# A minibinder for the loops of a MIP18 family-like domain

A loop proline, flanked by serine and alanine, offers its nonpolar ring to a binder on the surface of the target, a MIP18 family-like domain-containing protein. Beside it lies a stretch rich in tryptophan and proline. All structures and outcomes here come from computed predictions of the interface, not from measurements of binding.

Target sequence: MTSEEPTNTTEDSDAQPKELRERPDTQTPEDLARASDVEEYMRDVIDPELGINVVDLGLVYDIWIENGTEAVVNMTLTSPACPLTDVLEDQAEAAVVGNGVATKLTLQWVWMPPWTPAMITEEGREQLRALGFSV

Starting 63-residue minibinder: PPRIEALRLRGGRYLFFFYLDPENPYDFAAVIMGSEEEAREAYREKGAERLRREYLEAMRRAR

A model of the two together, with the target as the first chain:
């Protein structure tokens, strides 16, 4: 029995852009304020690998607003070894939409620039040291 | 030898970063291994450029 590659002919991926959304050229002052609030709520999102919030790990690369109230977040992972994107997506949805800071969240997974531990904030490093990591 | 940094992953393996330029944190190679010795052996055998390429490809697939 030659196992054919399963060809998924379902067109669910065609309902979304094949490329990531790009940050618009301009954001209103209200958009910038809401994006800042989104960042604060993203601190409720905990990386399950390291146990520290994703903002202090430097995993959140960009946040902007579309249509006045809809958040777009570019973020990445610390490692390919255990991709827990569903867990992070659920936490981010609860933190951002569930608390009402945005009406919709689009979480975009990005790989450039590649994440390194150098992106961890000083507060993130202090928390990791408290947990016994050598950072 | 390049500066090395390790992060412990769930499951007991480590993510090792070999920093190739002390002034540029994006100039690195990375590999997942169970020990520092294994990581250094992979670095010697494959070199920085190949390890970096493999790591980035693995990250792309993980999304």
């Amino acid at each position: 029995m030659t196992s054919e590659e399963p060809t998924n002919t379902t067109e669910d991926s065609d309902a979304q852009p094949k490329e990531l959304r790009e940050r618009p050229d301009t954001q209103t002052p209200e958009d910038l304020a809401r994006a800042s609030d989104v960042e604060e709520y993203m601190r409720d999102v905990i990386d399950p690998e390291l146990g520290i919030n994703v903002v202090d790990l430097g995993l959140v690369y960009d946040i902007w607003i579309e249509n006045g109230t809809e958040a777009v977040v570019n973020m990445t992972l610390t490692s390919p070894a255990c991709p827990l994107t569903d867990v992070l997506e659920d936490q981010a949805e609860a933190a951002v939409v569930g608390n009402g800071v945005a009406t919709k969240l689009t979480l975009q997974w990005v790989w450039m620039p590649p994440w390194t531990p150098a992106m961890i904030t000083e507060e993130g490093r202090e928390q990791l040291r408290a947990l016994g990591f050598s950072v | 030898p390049p500066r090395i940094e390790a992060l412990r992953l769930r499951g007991g393996r480590y993510l090792f970063f070999f920093y190739l330029d002390p002034e540029n944190p994006y100039d690195f190679a990375a590999v997942i291994m169970g020990s520092e010795e294994e990581a250094r052996e992979a670095y010697r055998e494959k070199g920085a450029e190949r390890l970096r390429r493999e790591y980035l490809e693995a990250m792309r697939r993980a999304r």

That proline is target P80, initially surrounded by binder I32 from strand 3 and Y55, A58, M59 and A62 from helix 2. Binder F17 lies across target W115, T116 and P117, while the binder's C-terminal end reaches target W109 to W111. Each variant makes replacements in the current lead, which at first is the starting design.

## Helix 2 and the target's P80 loop

P25E/A58E/M59H underperforms the starting design in silico. In the current lead, binder A58 rests against target P80, M59 spans target L77, S79 and P80, and loop residue P25 grazes target T116 and A118. The variant cannot be placed reliably, so its contacts are unknown. Charged or polar side chains may be a poor match for the nonpolar surface around the proline.

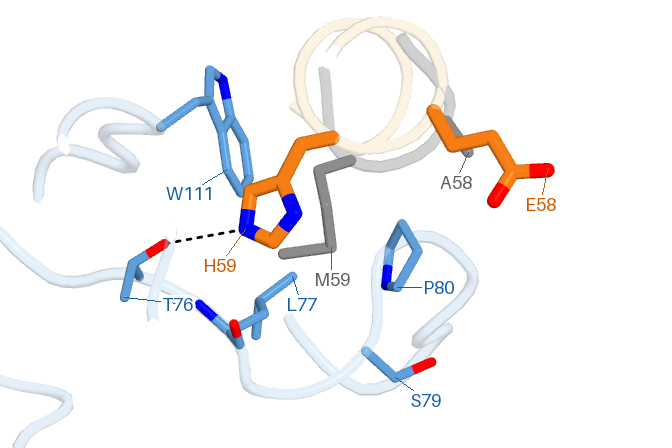
Binder M59H and A58E near target L77, S79 and P80, with old side chains in gray, new ones in orange and target residues in blue. The close-ups each come from a single predicted structure, whose polar contacts are dashed; only those that persist from model to model count as bonds in the text.

Y19F/Y55N/A58M also underperforms. Binder Y55 and A58 both meet target P80 beforehand, while Y19 on strand 2 only skims target T116 to A118. No dependable arrangement emerges afterward. Asparagine gives up a ring well suited to lying against proline, and methionine may crowd the space that alanine fits.

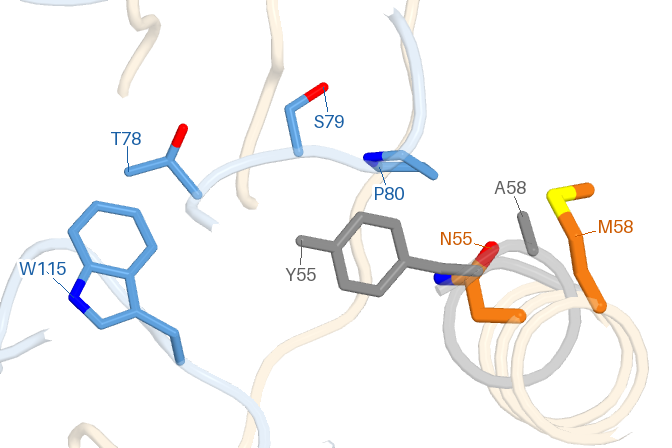
Binder Y55N and A58M beside target T78, S79 and P80.

With L15V/R52K/M59F, the design underperforms in silico. The current lead touches target S79 with both L15 and M59, and its R52 brushes target P114. The variant's position is uncertain. A shorter valine and a rigid phenylalanine could disturb the fit to target S79 from both the sheet and the helix.

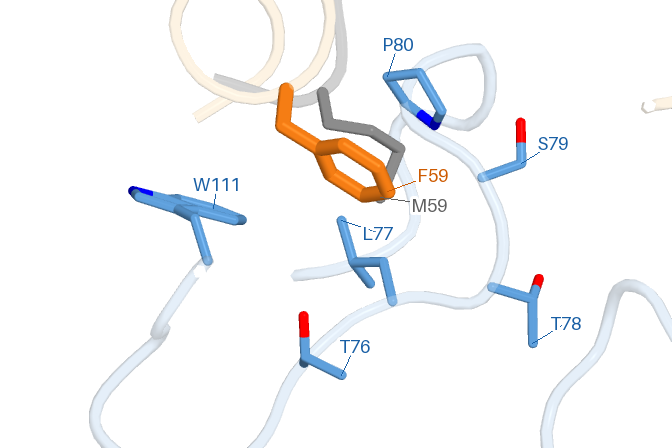
Binder M59F among target L77, S79, P80 and W111.

## Strand 1 and target P117

E5L/L9M/L56Q underperforms the starting design. Binder E5 originally touches target P117 and forms a salt bridge with target R125, L56 leans on target P114, and L9 lies at the fringe of target E49, S79 and A81. The new contacts cannot be read with confidence. Leucine cannot keep the salt bridge and glutamine makes a nonpolar contact polar, but neither effect is isolated.

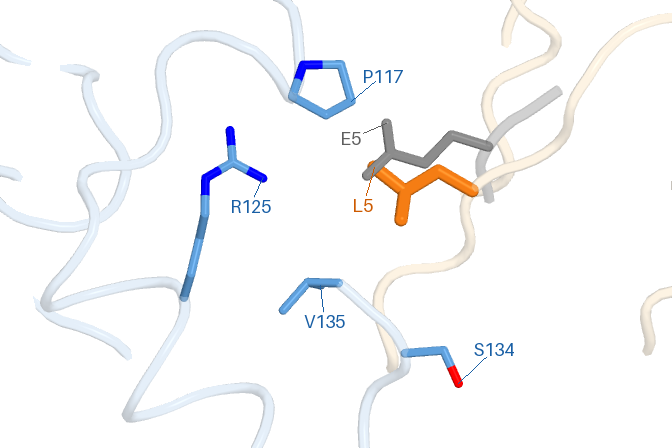
Binder E5L near target P117 and R125.

E5Q/F28I/G34D outperforms the starting design in silico and becomes the current lead. Binder Q5 keeps target P117 without the salt bridge, so that charge pair appears dispensable. On strand 3, I28 retains target T116 but gives up P114, and loop position 34 has no lasting target contact before or after. Binder L7 also loses target P117, and Y26 loses target P113. These losses do not explain the gain.

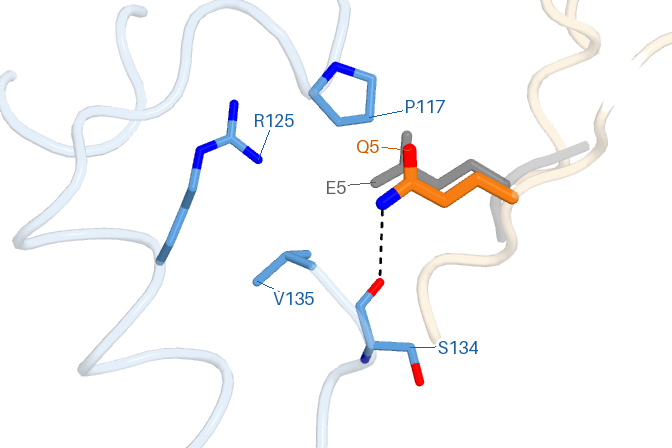
Binder E5Q with target P117, R125, S134 and V135.

## The C-terminal end and the face of helix 2

R8L/P25S/R63F underperforms the new lead. Binder R63 touches target W111 and makes a backbone hydrogen bond with target T85, whereas F63 spreads over target T76, L77 and W109 to W111. Meanwhile, binder L8 keeps target F133 but lacks arginine's hydrogen bond to the target L131 backbone, S25 loosens the contact with target A118, and M59 loses target L77. Those costs may outweigh the broader terminal contact.

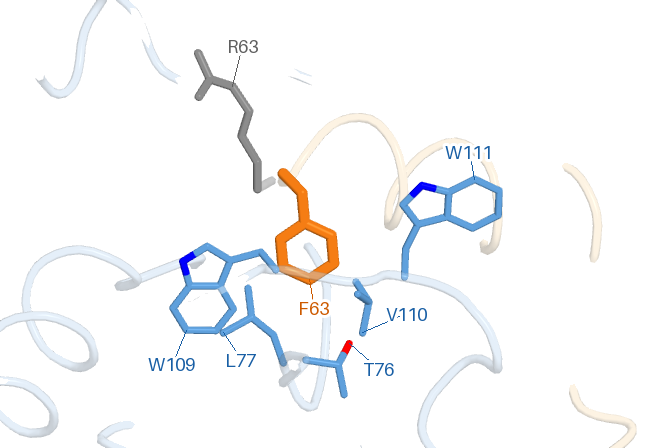
Binder R63F beside target T76, L77 and W109 to W111.

R13G/L56F/M59Y underperforms by a wide margin in silico. In the current lead, L56 covers target M112 and P114, M59 fits against target L77, S79 and P80, and R13 has no regular target partner. The variant yields no trustworthy complex. Two aromatic rings may overfill the helix face, and glycine could also loosen strand 2.

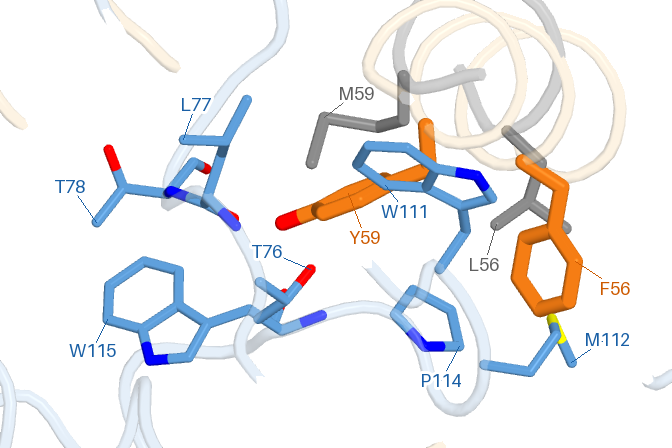
Binder M59Y and L56F near target L77, W111, M112 and P114.

Q5E/I32T/Y55F roughly ties with the current lead and is not carried forward. Binder position 5 still touches target P117. F55 retains target P80 but lacks tyrosine's hydrogen bond to the target T78 backbone, and T32 trades target P80 and A81 for a glancing contact with S79. Elsewhere, binder Y26 gains target P113 and M59 gains target W111, while P25 loses target A118 and L56 loses target P114. Binder R10 rearranges its hydrogen bonding with target E49. The gains and losses plausibly cancel.

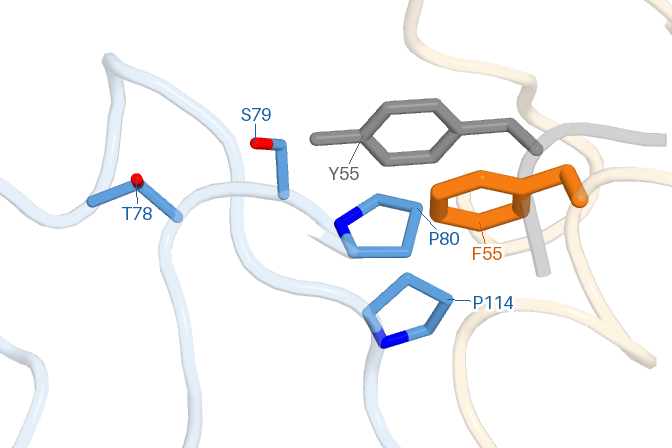
Binder Y55F next to target T78, S79 and P80.

## The binder's loops and helix 1

G11D/Y43F outperforms the current lead in silico, and both replacements are kept. Neither binder position, 11 in a loop or 43 in helix 1, makes a persistent target contact before or after. Binder R8 loses its contact with target F133. An effect on the binder's own fold is possible, but the interface offers no explanation.

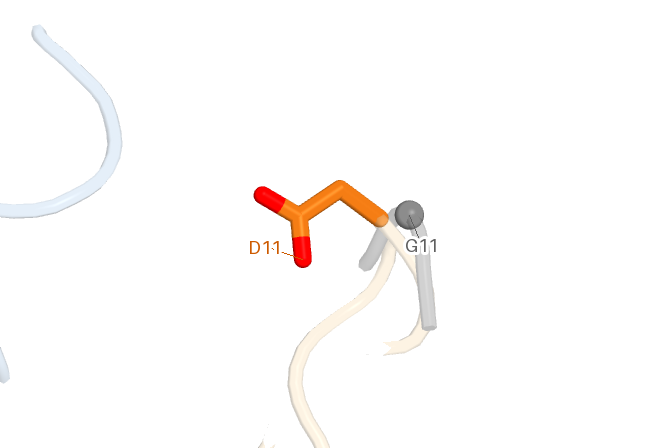
Binder G11D, with no target residue near enough to be drawn.

P25V/A62M/R63L outperforms that design and takes over as the current lead. Binder V25 meets target A118 just as proline does. At the end of helix 2, A62 touches only target P80, while M62 extends to C82 and P83 as well. Binder R63, by now only skirting target T85 and W109, gives way to a leucine nestled against target L77, W109, V110 and W111. Fuller nonpolar coverage is a likely reason, though no single replacement can take the credit.

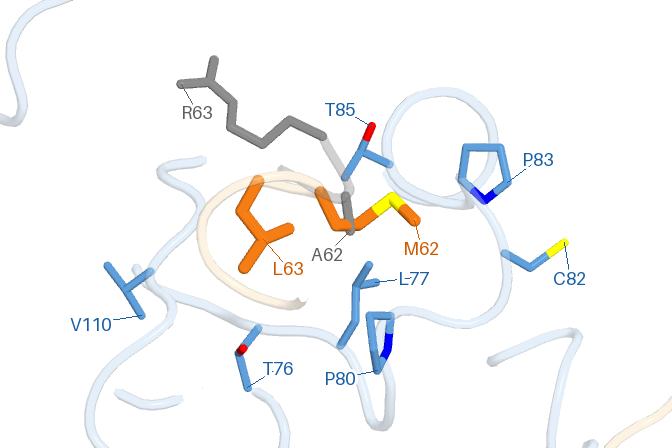
Binder R63L and A62M with target L77, P80, C82, P83 and V110.

For Q5I/R10N/I32M, the result is a large underperformance in silico. Binder I5 keeps target P117, and N10, like arginine, hydrogen bonds with target P48 and E49. Binder M32 holds target A81 but leaves P80, and M62 loses target C82. Binder L7 gains target L50, and Y19 gains a hydrogen bond to the target A118 backbone. Removing a positive charge beside acidic target E49 may matter, but the contacts do not clearly account for so large a drop.

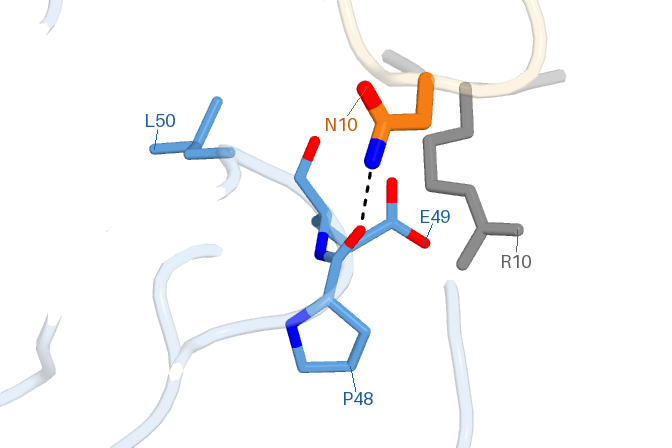
Binder R10N beside target P48, E49 and L50.

## Aromatic side chains and the target's W115 to M119 stretch

Y26A/M59F heavily underperforms the current lead. Beforehand, binder loop residue Y26 lies against target M119, and M59 against target L77, S79 and P80. The variant has no reliable placement. Alanine probably cannot reach target M119, and this second setback involving M59F suggests that a flexible chain suits position 59 better than a ring.

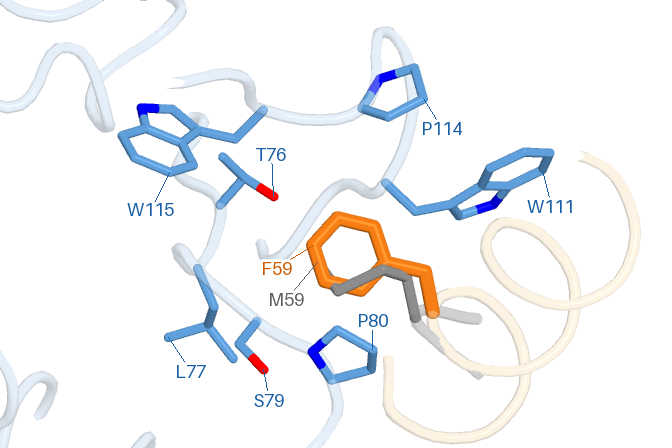
Binder M59F with target L77, P80, W111 and W115.

Y26A/Y55F/L63R likewise underperforms sharply in silico, and its contacts are unresolved. It removes the binder ring that meets target M119, the hydroxyl that bonds to target T78, and the leucine that covers target L77 and W109 to W111. Y55F appears in a tied variant and R63 in earlier leads, so Y26A or the accumulated losses may be responsible.

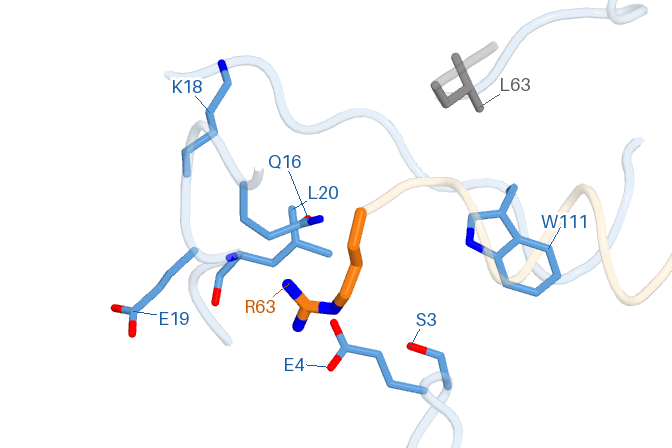
Binder L63R, overlaid on the earlier design's pose, with target W111 and N-terminal residues including K18, E19 and L20.

F17Y/Y19M/R60L underperforms by a large margin. In the current lead, F17 spans target W115 to P117, Y19 lightly brushes target P117 and A118, and R60 lies along target W111. The prediction leaves the variant's position in doubt. A hydroxyl at binder position 17 might be buried without a partner, and leucine may not reproduce arginine's long contact with tryptophan.

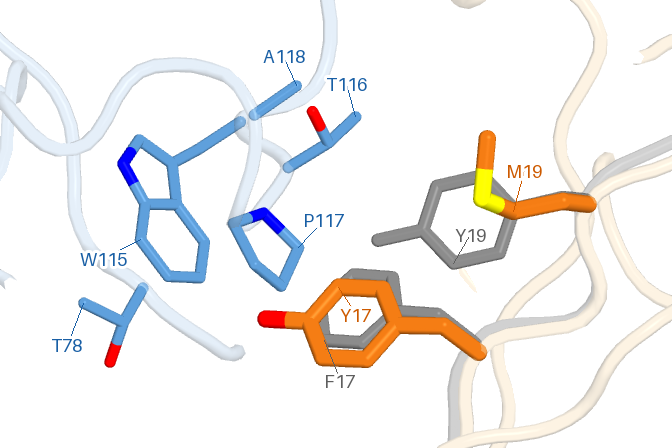
Binder F17Y and Y19M near target W115, T116, P117 and A118.

## Around target S79 to P83

Y55F/M62R underperforms in silico. Binder F55 touches target S79 and P80 but cannot hydrogen bond to T78. R62 meets target L77 and P80 and bonds to the C82 backbone, giving up methionine's nonpolar contact with target C82 and P83. Binder F17 also loses target T116, and I32 loses target A81. The new hydrogen bond apparently does not repay these losses.

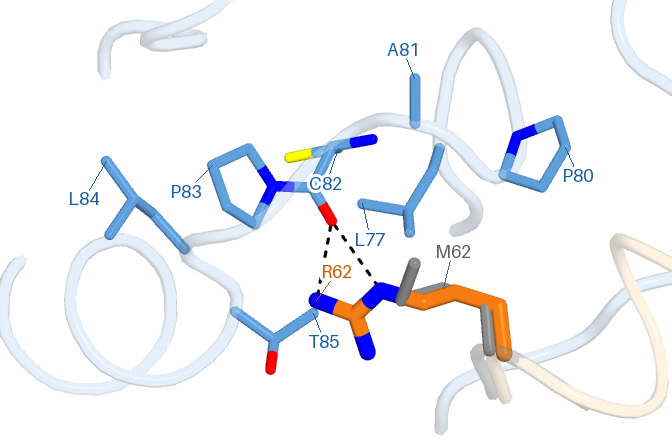
Binder M62R beside target L77, P80, C82 and P83.

I28F/M33A/M62A performs about level with the current lead, which stays in place. Binder F28 adds target P114 to its contact with T116, and position 33 remains without a stable target partner. A62 keeps target P80 and P83 but loses C82, while binder L56 loses target M112. Methionine at 62 thus seems optional, at least alongside these other replacements.

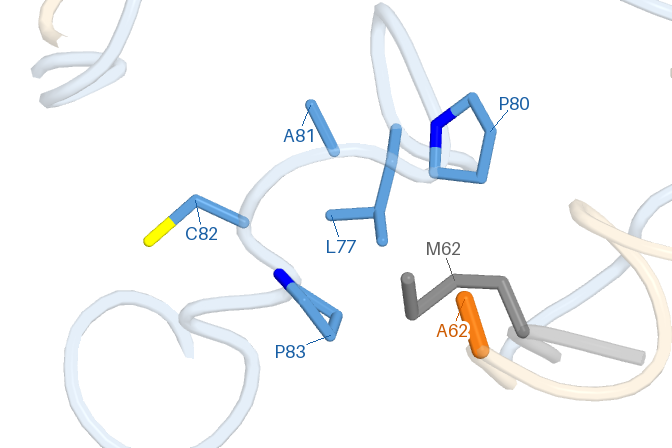
Binder M62A with target P80, C82 and P83.

A58R/M59I/M62L strongly underperforms in silico. All three binder positions still touch target P80, but I59 loses target L77 and S79, and L62 loses target C82. Since the preceding variant tolerates losing C82, the likelier causes are isoleucine's shorter, branched shape or the bulk and charge of R58.

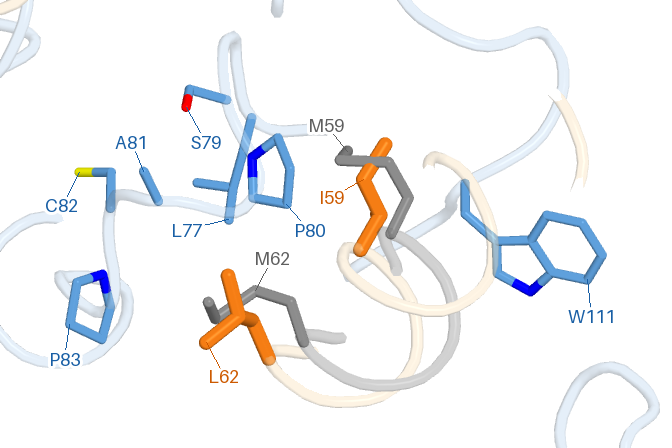
Binder M62L and M59I along target L77, S79, P80, C82 and P83.

With L15F/F17Y/M59V, the design again underperforms severely. The current lead sets L15 against target S79, F17 across target W115 to P117, and M59 along target L77, S79 and P80. No credible geometry is available for the variant. Larger side chains on strand 2 may crowd the target, while valine probably lacks methionine's reach.

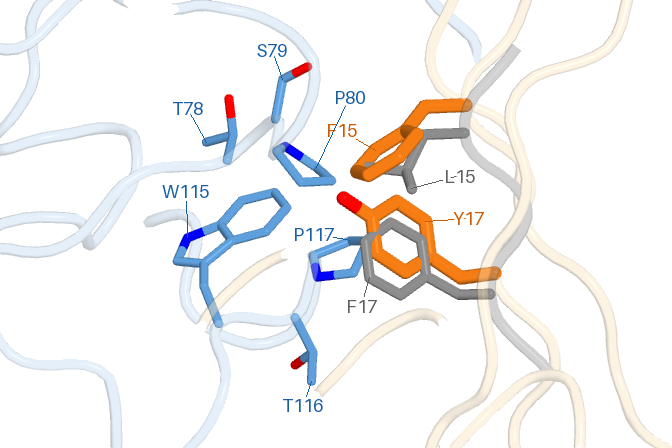
Binder F17Y and L15F near target S79, W115, T116 and P117.

## The interface as a whole

The best design overall carries E5Q/G11D/P25V/F28I/G34D/Y43F/A62M/R63L. It far outperforms the starting design in silico, and its interface is predicted with confidence.

Final sequence: PPRIQALRLRDGRYLFFFYLDPENVYDIAAVIMDSEEEAREAFREKGAERLRREYLEAMRRML

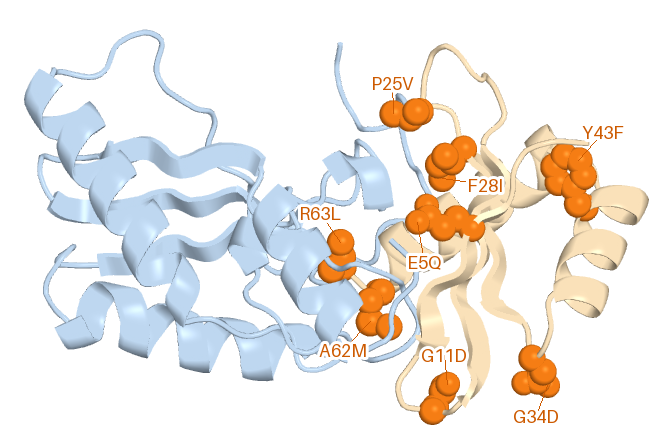
The whole final complex, with the target in pale blue, the binder in pale orange and side chains that differ from the start as orange spheres.

The predictions favor a closely fitted, mostly nonpolar surface around target P80: methionine at binder position 59, a small alanine at 58 and an aromatic ring at 55. Methionine or alanine can serve at 62, and leucine at 63 extends the surface to target L77 and W109 to W111. Along the target's tryptophan-rich stretch, the favored designs keep binder F17, Y26, L56 and R60. They also keep binder L15 against target S79 and R10 beside target E49. There appears to be more freedom at binder position 5, with glutamine or glutamate, and at 28, with isoleucine or phenylalanine.

The clearest thing to avoid is replacing binder M59, since every variant with histidine, phenylalanine, tyrosine, isoleucine or valine there underperforms. The predictions also disfavor variants that enlarge A58, replace L15 or L56, or carry F17Y or Y26A. Because all these replacements arrive in combination, each preference is an inference about predicted binding.